Student: An arginine juts from a helix of our target, a plasmid stabilization protein from Pseudomonadota, and meets the light chain of an antibody Fv. What surrounds it?

The target is: MTSVELGRGAIDDLDRITDFLMAHDADNAVERKDELLDALRVLTYAPEIGRRAGTGTRELVVGRAARGYVVRYRYVPRADVAVVISIRHQRESR

The starting antibody is: VH: EVQLVESGGGLVQPGGSLKLSCAASGFTFSNDWMNWVRQAPGKGLEWVARIGLNLGKPDTYYADSVKDRFTISRDDSKNTAYLQMNNLKTEDTAVYYCARLQWDNGYSEIYWGQGTLVTVSS VL: QTVVTQEPSLTVSPGGTVTLTCGSSTGAVTDGYLANWVQQKPGQAPRGLIGSTDHKISGTPARFSGSLLGGKAALTLSGVQPEDEAEYYCLLLVDKRFVFGGGTKLTVL

Structure prediction before any mutation:
């Protein structure tokens, strides 16, 4: 299985997303964060599923369409690692 | 400043066991890959083992030369990685370095400790 | 068994330019090999210089650059200084395992 690693930027983004969820949907914040992390598991068996986004990176949209997250990552084929660079809400600037 | 300090090296007889520690300071020990790399006297670097956290699930790999004899582990609450070395052979004599691989913007950065000497001799 | 091959030794004059190479028995080295370059001076611990083929680790002097060249990873030193005399190791990640090259001893004369 492909190793899926969260880089420093991705960890920071998850913290920001968690803070936003706690402020705006506290009753569901933990469940929504867990759903996001569970959706990243697709990269363990389909690391090339994300569309190419230039400079050797890929983007994967996870979650519900209009309320989804865009996951930017790099897949390193011979190393067999997917490194998550950033996670943003679909309505955030790219 | 990030620092890696190895300890637990020493003199041991063939067939013996030894446990190395790598204590990290100055960073959160979260999703970094922790590695052990050894260098026999007068020789080059040899990778030994790696441990990472694949979405929170420990993920370990070993060089064939140490597989089934060495076990890498980590305790993130102590910012420490370990190498349990069993059934030691004279060929295992080396300086053992701890090496941390950090992912920064999708790129790898490897940082090194100072090493600890393991001597396996009759 | 993946074998990573480097020049055993190279010599360069101070101020000169030298390129060290790193080949793999598995085929042409690409960005997918996560090539890393490591410097080790006599009696010292290793020091990371380059990761992910061409990414300079913080504190790496500007005269060091990483690239892919002719199906190999390459480390180029431009304007070599006497303190660059060291052994340089290439490290590739293949099939979840790191493999070091044999190292290149760089002599500055």
């Amino acid at each position: 299985m492909t190793s899926v690693e969260l880089g420093r930027g991705a960890i920071d983004d998850l913290d920001r997303i968690t803070d936003f969820l706690m402020a705006h949907d506290a009753d569901n914040a933990v469940e929504r964060k867990d759903e996001l992390l569970d959706a990243l598991r697709v990269l363990t068996y389909a690391p090339e599923i994300g569309r190419r986004a230039g400079t050797g990176t890929r983007e994967l949209v996870v979650g519900r369409a209009a309320r989804g997250y865009v996951v930017r990552y790099r897949y390193v084929p011979r190393a067999d690692v997917a490194v998550v660079i950033s996670i943003r809400h679909q309505r955030e600037s790219r | 400043e990030v620092q890696l300090v190895e300890s637990g090296g020493g003199l041991v007889q063939p067939g013996g066991s030894l446990k190395l520690s790598c204590a990290a300071s100055g960073f959160t020990f979260s999703n970094d890959w922790m590695n052990w790399v050894r260098q026999a006297p007068g020789k080059g670097l040899e990778w030994v083992a790696r441990i990472g956290l694949n979405l929170g699930k420990p993920d370990t790999y070993y060089a064939d030369s140490v597989k089934d004899r060495f076990t890498i582990s980590r305790d993130d609450s102590k910012n420490t990685a370990y190498l349990q070395m069993n059934n030691l052979k004279t060929e295992d004599t080396a300086v053992y370095y701890c090496a941390r691989l950090q992912w920064d913007n999708g790129y790898s950065e490897i940082y090194w400790g100072q090493g600890t000497l393991v001597t396996v001799s009759s | 068994q993946t074998v990573v091959t480097q020049e055993p030794s190279l010599t360069v004059s101070p101020g000169g330019t030298v390129t060290l190479t790193c080949g793999s028995s598995t085929g042409a080295v690409t960005d997918g090999y996560l090539a890393n370059w490591v410097q080790q001076k006599p009696g010292q611990a290793p020091r990371g210089l380059i990761g992910s083929t061409d990414h300079k680790i913080s504190g790496t002097p500007a005269r060091f650059s990483g690239s892919l060249l002719g199906g190999k990873a390459a480390l180029t030193l431009s304007g070599v200084q006497p303190e660059d005399e060291a052994e340089y190791y290439c490290l590739l990640l293949v099939d979840k395992r790191f493999v070091f090259g044999g190292g290149t001893k760089l002599t500055v004369l």

Tutor: That is target Arg78, part of the Val76 to Asp80 stretch that the light chain covers. The heavy chain lies along the target strand from Ser3 to Leu6. Numbering is sequential within each chain, not by an antibody scheme. All structures and binding effects here are computed, not measured. Each design is compared with the working design, the best so far.

Student: What about heavy N54V with light D95E? Heavy Asn54 hydrogen-bonds to the backbone of target Thr2 and Val4, while light Asp95 grazes target Arg78.

Tutor: Predicted binding is far weaker, with no reliable pose. Valine's side chain cannot make those hydrogen bonds, a likely cause, though the mutations are not separated.

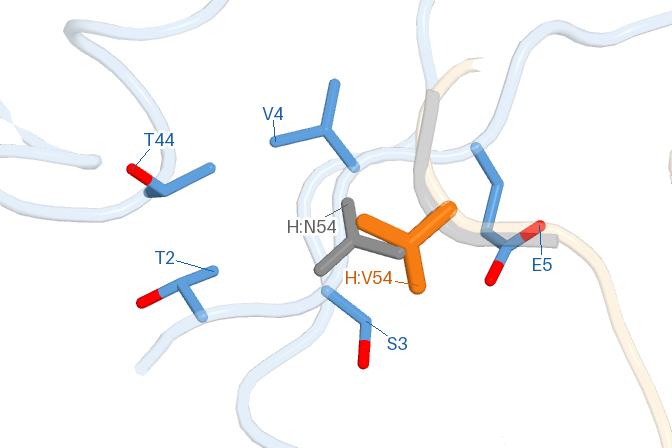
Heavy N54V near target Thr2, Ser3 and Val4, with the old side chain gray, the new one orange and target residues blue. Throughout, dashed lines are the polar contacts of just the one model drawn; the text counts only contacts that most of the models share.

Student: And light D95M with K96D? Besides that Asp95, this replaces light Lys96, which forms a salt bridge with target Asp80 and hydrogen-bonds to target Met1 and Ser3.

Tutor: The calculation strongly disfavors the pair and cannot place the antibody confidently. An aspartate facing target Asp80 plausibly turns attraction into repulsion.

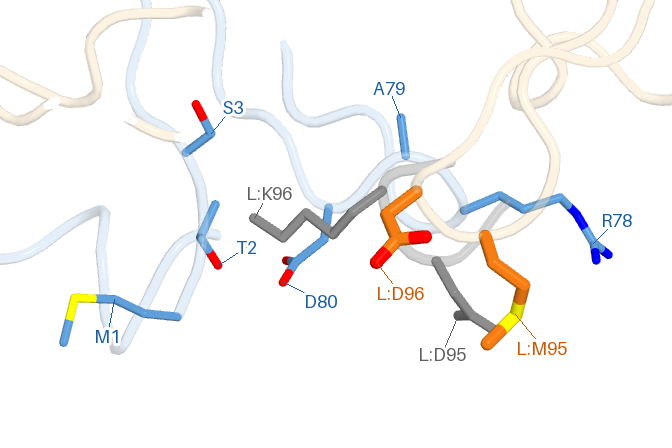
Light D95M and K96D near target Ser3, Arg78 and Asp80.

Student: Suppose light K96H comes with heavy L55I? Heavy Leu55 rests against target Val4, Leu6, Leu40 and Arg41.

Tutor: Predicted binding is about the same, so the start remains the working design. Isoleucine keeps most of the packing and a backbone hydrogen bond to target Val4. Histidine hydrogen-bonds to target Met1, Ser3 and Asp80, perhaps compensating for the salt bridge.

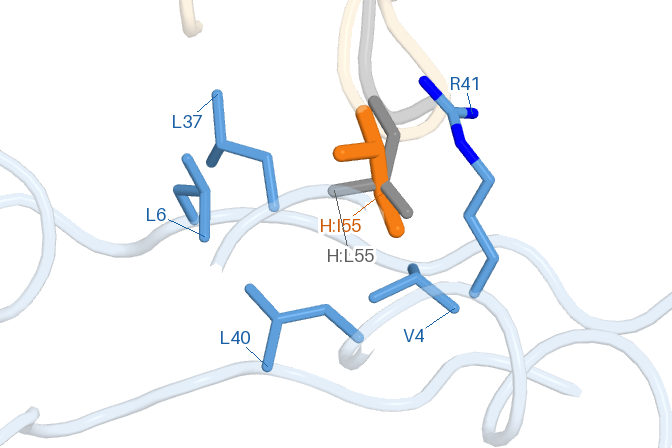
Heavy L55I among target Val4, Leu6, Leu40 and Arg41.

Student: Light Tyr33 lies against target Arg78. What does Y33M do?

Tutor: It is expected to give a much weaker binder, and no dependable pose emerges. Arginine's flat guanidinium group often stacks on aromatic rings, which methionine probably cannot replace here.

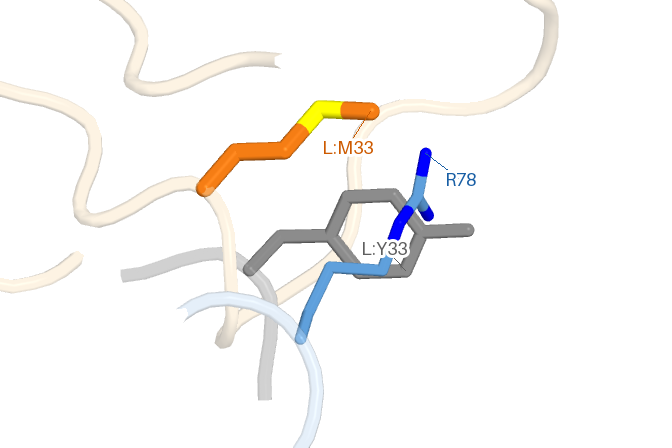
Light Y33M beside target Arg78.

Student: How about light Y33W with G32A? Light Gly32 makes backbone hydrogen bonds with target Arg78 and Ala79.

Tutor: This pair is predicted to stabilize the complex, and both mutations enter the working design. Tryptophan lies against target Arg78. Alanine keeps the backbone bond to that arginine, loses the other and touches target Pro77. The broader ring, the added methyl or both may help.

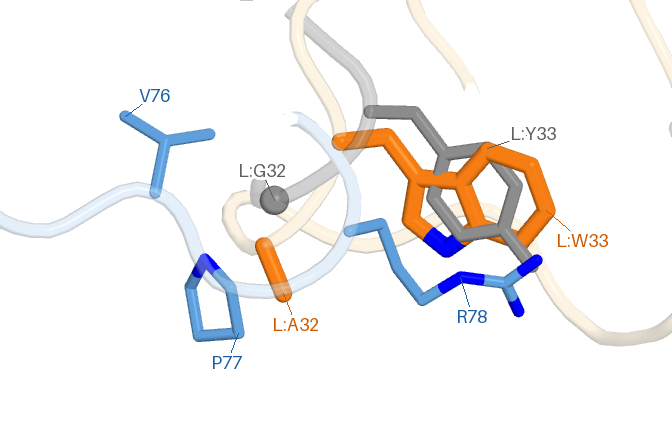
Light G32A and Y33W beside target Val76, Pro77 and Arg78.

Student: What if heavy Y107I accompanies light K96N? Heavy Tyr107 touches and hydrogen-bonds to target Arg74, and the lysine still pairs with target Asp80.

Tutor: Predicted binding is much weaker. Isoleucine makes no lasting contact, and asparagine bonds to target Ser3 and Ala79 without a salt bridge. Heavy Leu55 also loses its backbone bond to target Val4, so several losses may contribute.

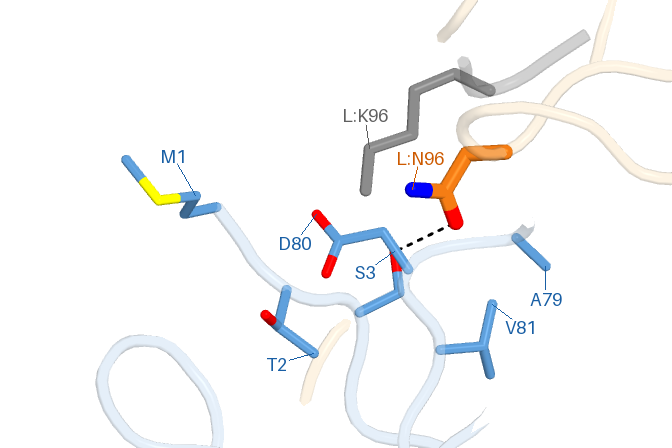
Light K96N near target Ser3, Ala79 and Asp80.

Student: Light Asp31 only brushes target Val76. What happens with D31V?

Tutor: It is heavily disfavored by the calculation, leaving no trustworthy pose. So faint a contact does not explain this result.

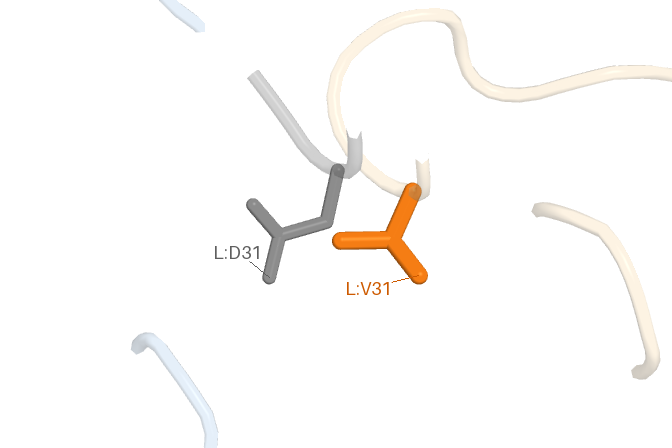
Light D31V, with no target residue close enough to draw.

Student: And light A32D with V94L? Light Ala32 meets target Pro77 and Arg78, while light Val94 hardly reaches that arginine.

Tutor: This design is expected to be a weaker binder. Aspartate still touches target Pro77 but loses the backbone bond to Arg78, and leucine finds no steady partner. That missing bond may matter.

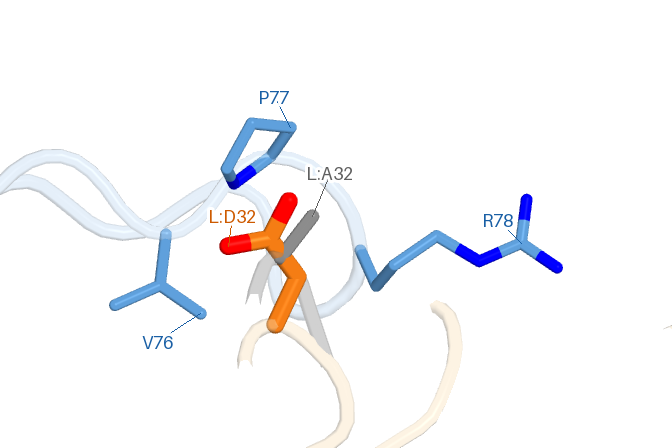
Light A32D beside target Val76, Pro77 and Arg78.

Student: What of heavy N31Q with light K96Y? Heavy Asn31 skims target Glu5, Leu6 and Ile11, and the lysine holds target Asp80.

Tutor: Together they are predicted to destabilize the complex greatly, and the pose is uncertain. I suspect the loss of lysine's charge, but glutamine could contribute.

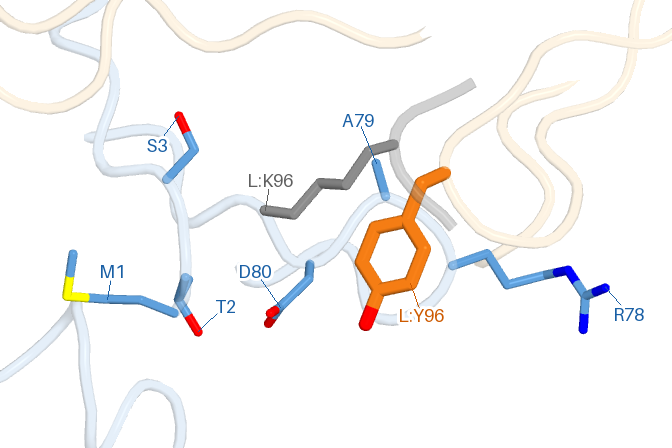
Light K96Y near target Met1, Ser3 and Asp80.

Student: Suppose light A32D is paired with W33Y, changing the residues against target Pro77 and Arg78?

Tutor: Predicted binding is weaker, although both replacements touch target Arg78 and tyrosine hydrogen-bonds to it. Aspartate again lacks the backbone bond, suggesting that opposite charge does not ensure a good fit.

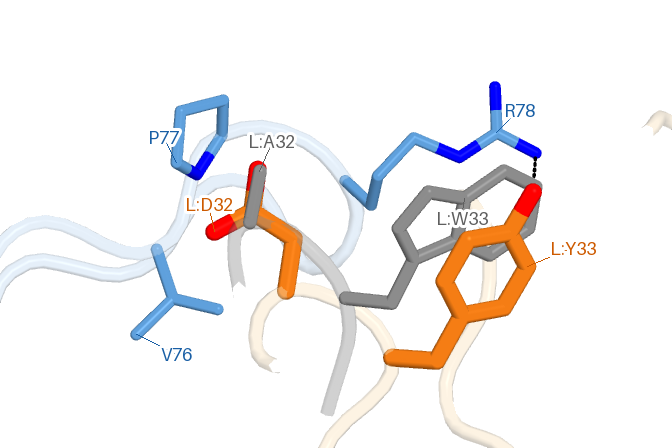
Light A32D and W33Y beside target Pro77 and Arg78.

Student: Heavy Gln102 has no consistent contact with the target. What does Q102E do?

Tutor: The calculation favors it, and it joins the working design. Glutamate forms a salt bridge with target Arg8, probably the main benefit, since it adds charge with little change in shape. Light Thr26 and Asp95 also gain hydrogen bonds to target Arg78.

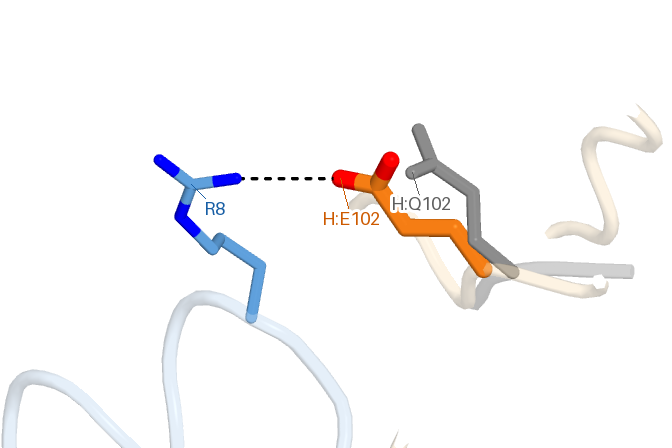
Heavy Q102E beside target Arg8.

Student: How about heavy W33N with light D95M? Heavy Trp33 touches and hydrogen-bonds to target Glu5, and light Asp95 bonds backbone to backbone with target Arg78.

Tutor: Predicted binding is essentially unchanged, so neither is kept. Both hydrogen bonds survive, and methionine touches target Asp80, while heavy Tyr107 lets go of target Arg74. Gains and losses may cancel.

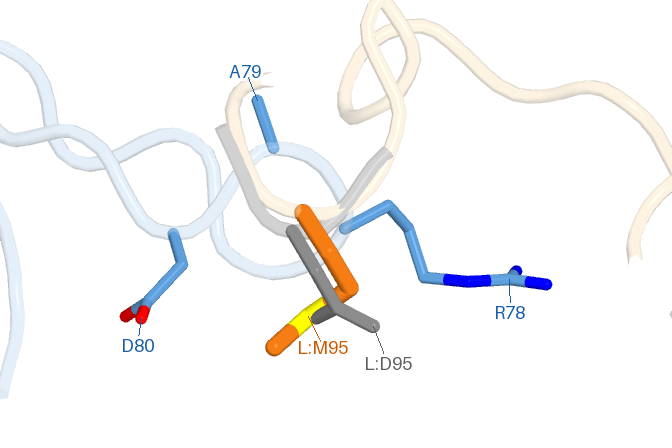
Light D95M near target Arg78, Ala79 and Asp80.

Student: And heavy Y107N with light L34V? The tyrosine contacts target Arg74, and the leucine leans on target Val76.

Tutor: This is expected to be a stronger binder and becomes the working design. Valine still meets target Val76, while asparagine has no stable contact. Heavy Lys57 and Arg100 no longer sit near target Arg41 and Arg8, respectively, and heavy Asn54 regains its bond to target Thr2. Reduced repulsion may help, but neither mutation can be credited alone.

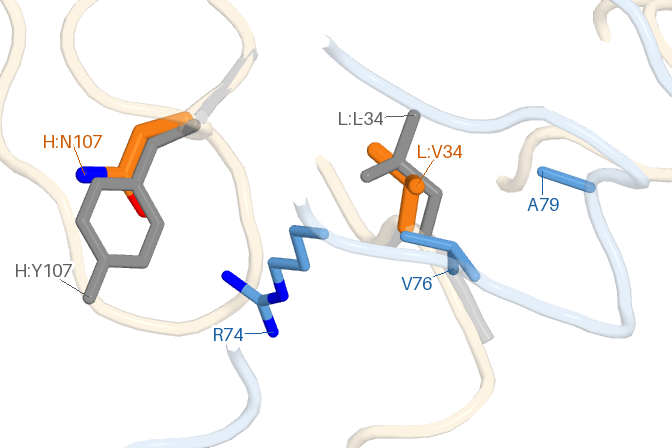
Heavy Y107N and light L34V near target Arg74, Val76 and Ala79.

Student: What about light W33Y with K96N? The tryptophan covers target Arg78, and the lysine pairs with target Asp80.

Tutor: The combination is disfavored by the calculation. Tyrosine maintains the packing, and asparagine bonds to the backbone of target Ala79 and Asp80. The lost salt bridge or the smaller ring could be responsible.

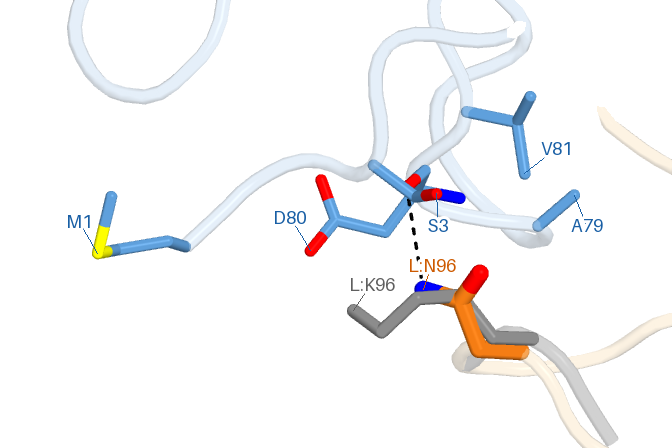
Light K96N near target Met1, Ala79 and Asp80.

Student: Suppose that lysine changes by light K96V, alongside heavy W103D? Heavy Trp103 lies on target Val81 and Val83 and hydrogen-bonds to target Glu5 and the Arg8 backbone.

Tutor: Predicted binding is far weaker, without a convincing pose. Losing both hydrophobic packing and a salt bridge is probably costly, and aspartate may repel target Glu5.

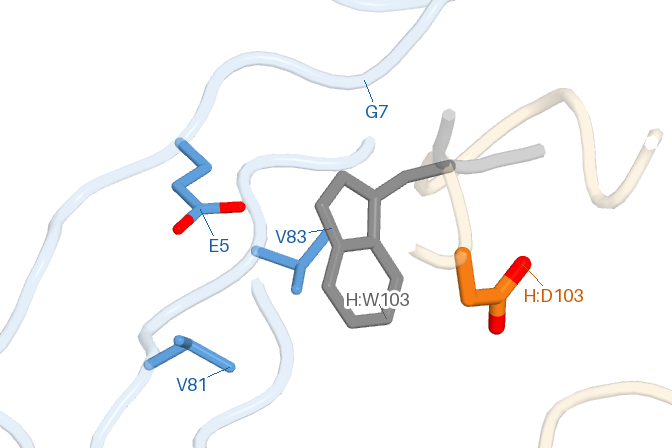
Heavy W103D laid onto the earlier design's pose, near target Glu5, Val81 and Val83.

Student: And heavy W103L with N105I? Besides that tryptophan, it replaces heavy Asn105, which just grazes target Arg72 and Ile85.

Tutor: A much weaker binder is expected, and its placement is unresolved. Leucine is hydrophobic but lacks tryptophan's broad ring and side-chain hydrogen-bond donor. Those may be needed, though isoleucine's effect is unknown.

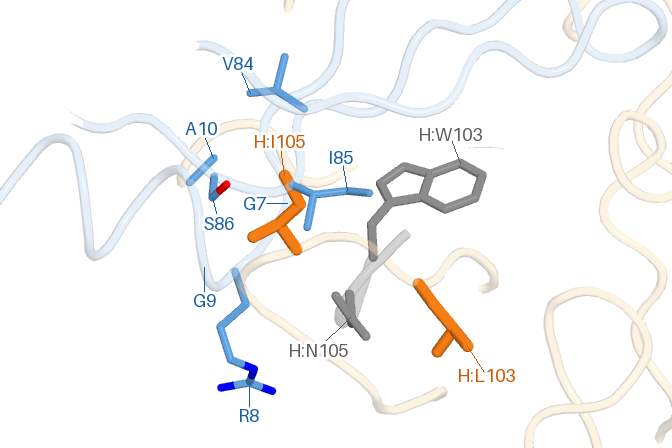
Heavy W103L and N105I laid onto the earlier design's pose, near target Gly7, Arg8 and Ile85.

Student: What if the same tryptophan changes by heavy W103N, with light L93K? Light Leu93 touches target Ala79.

Tutor: They are predicted to destabilize the complex. The pose shifts, asparagine holds no steady contact, and heavy Glu102 loses its salt bridge. The new lysine keeps touching target Ala79 and pairs with target Glu5, apparently without making up the loss.

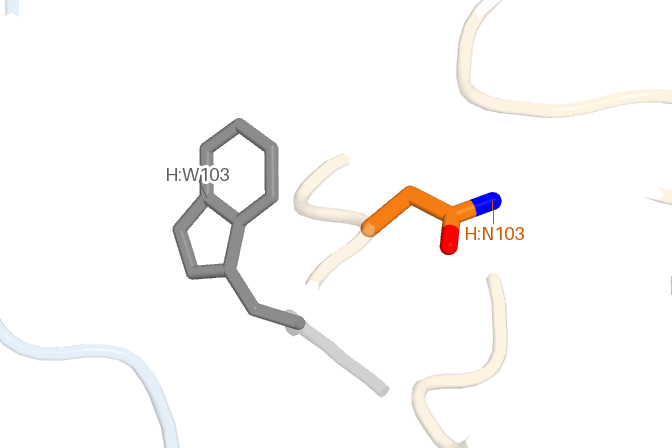
Heavy W103N, with the old binder laid onto the new pose and no target residue close enough to draw.

Student: How do light W33L and L93G fare? The old side chains rest on target Arg78 and Ala79, respectively.

Tutor: Predicted binding is weaker. Leucine meets target Val76 instead of Arg78, and glycine scarcely reaches the target. Both probably leave this helix less well covered.

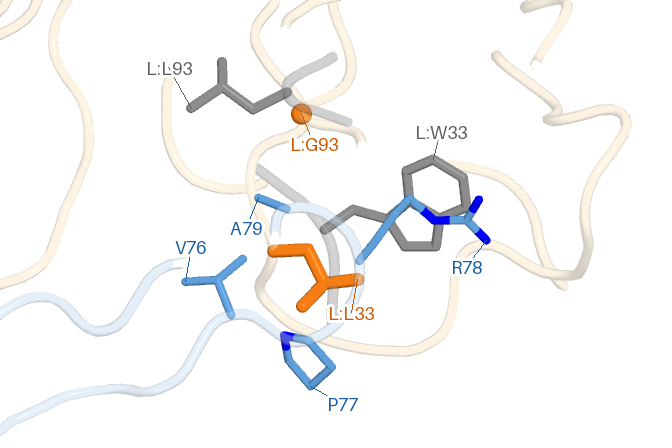
Light W33L and L93G near target Val76, Arg78 and Ala79.

Student: Which design is best overall?

Tutor: The one carrying heavy Q102E and Y107N with light G32A, Y33W and L34V. Its predicted binding is far stronger than the start's, and its interface is modelled confidently.

Its sequence is: VH: EVQLVESGGGLVQPGGSLKLSCAASGFTFSNDWMNWVRQAPGKGLEWVARIGLNLGKPDTYYADSVKDRFTISRDDSKNTAYLQMNNLKTEDTAVYYCARLEWDNGNSEIYWGQGTLVTVSS VL: QTVVTQEPSLTVSPGGTVTLTCGSSTGAVTDAWVANWVQQKPGQAPRGLIGSTDHKISGTPARFSGSLLGGKAALTLSGVQPEDEAEYYCLLLVDKRFVFGGGTKLTVL

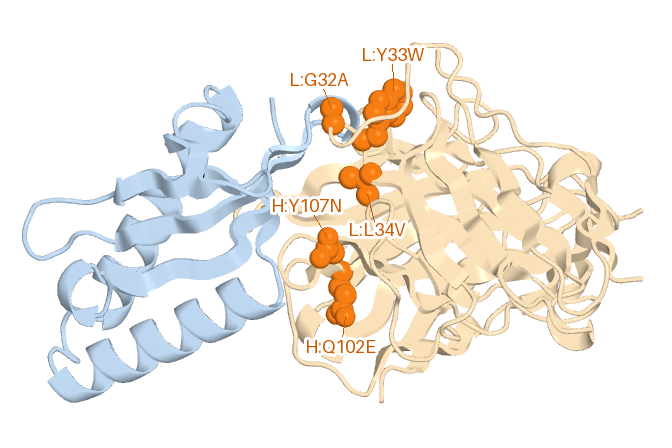
The whole final complex, with the target pale blue, the binder pale orange and side chains that differ from the start as orange spheres.

Student: So what does this target want from a binder?

Tutor: On the light chain, the predictions favor an aromatic ring at position 33 against target Arg78, and nonpolar Ala32, Val34 and Leu93 against target Pro77, Val76 and Ala79. They favor light Lys96 opposite target Asp80, with histidine apparently tolerated.

On the heavy chain, they favor Glu102 opposite target Arg8 and Trp103 over target Val81 and Val83. The target's first strand is best met by heavy Asn54 bonding to its backbone, a branched hydrophobic residue at heavy 55, and a hydrogen-bond donor at heavy 33 for target Glu5. Contact with target Arg74 seems dispensable.

The clearest things to avoid are methionine at light 33 and valine at light 31, each disfavored alone. Paired mutations also argue, less directly, against aspartate at light 32, most replacements of light Lys96, and giving up heavy Asn54 or Trp103.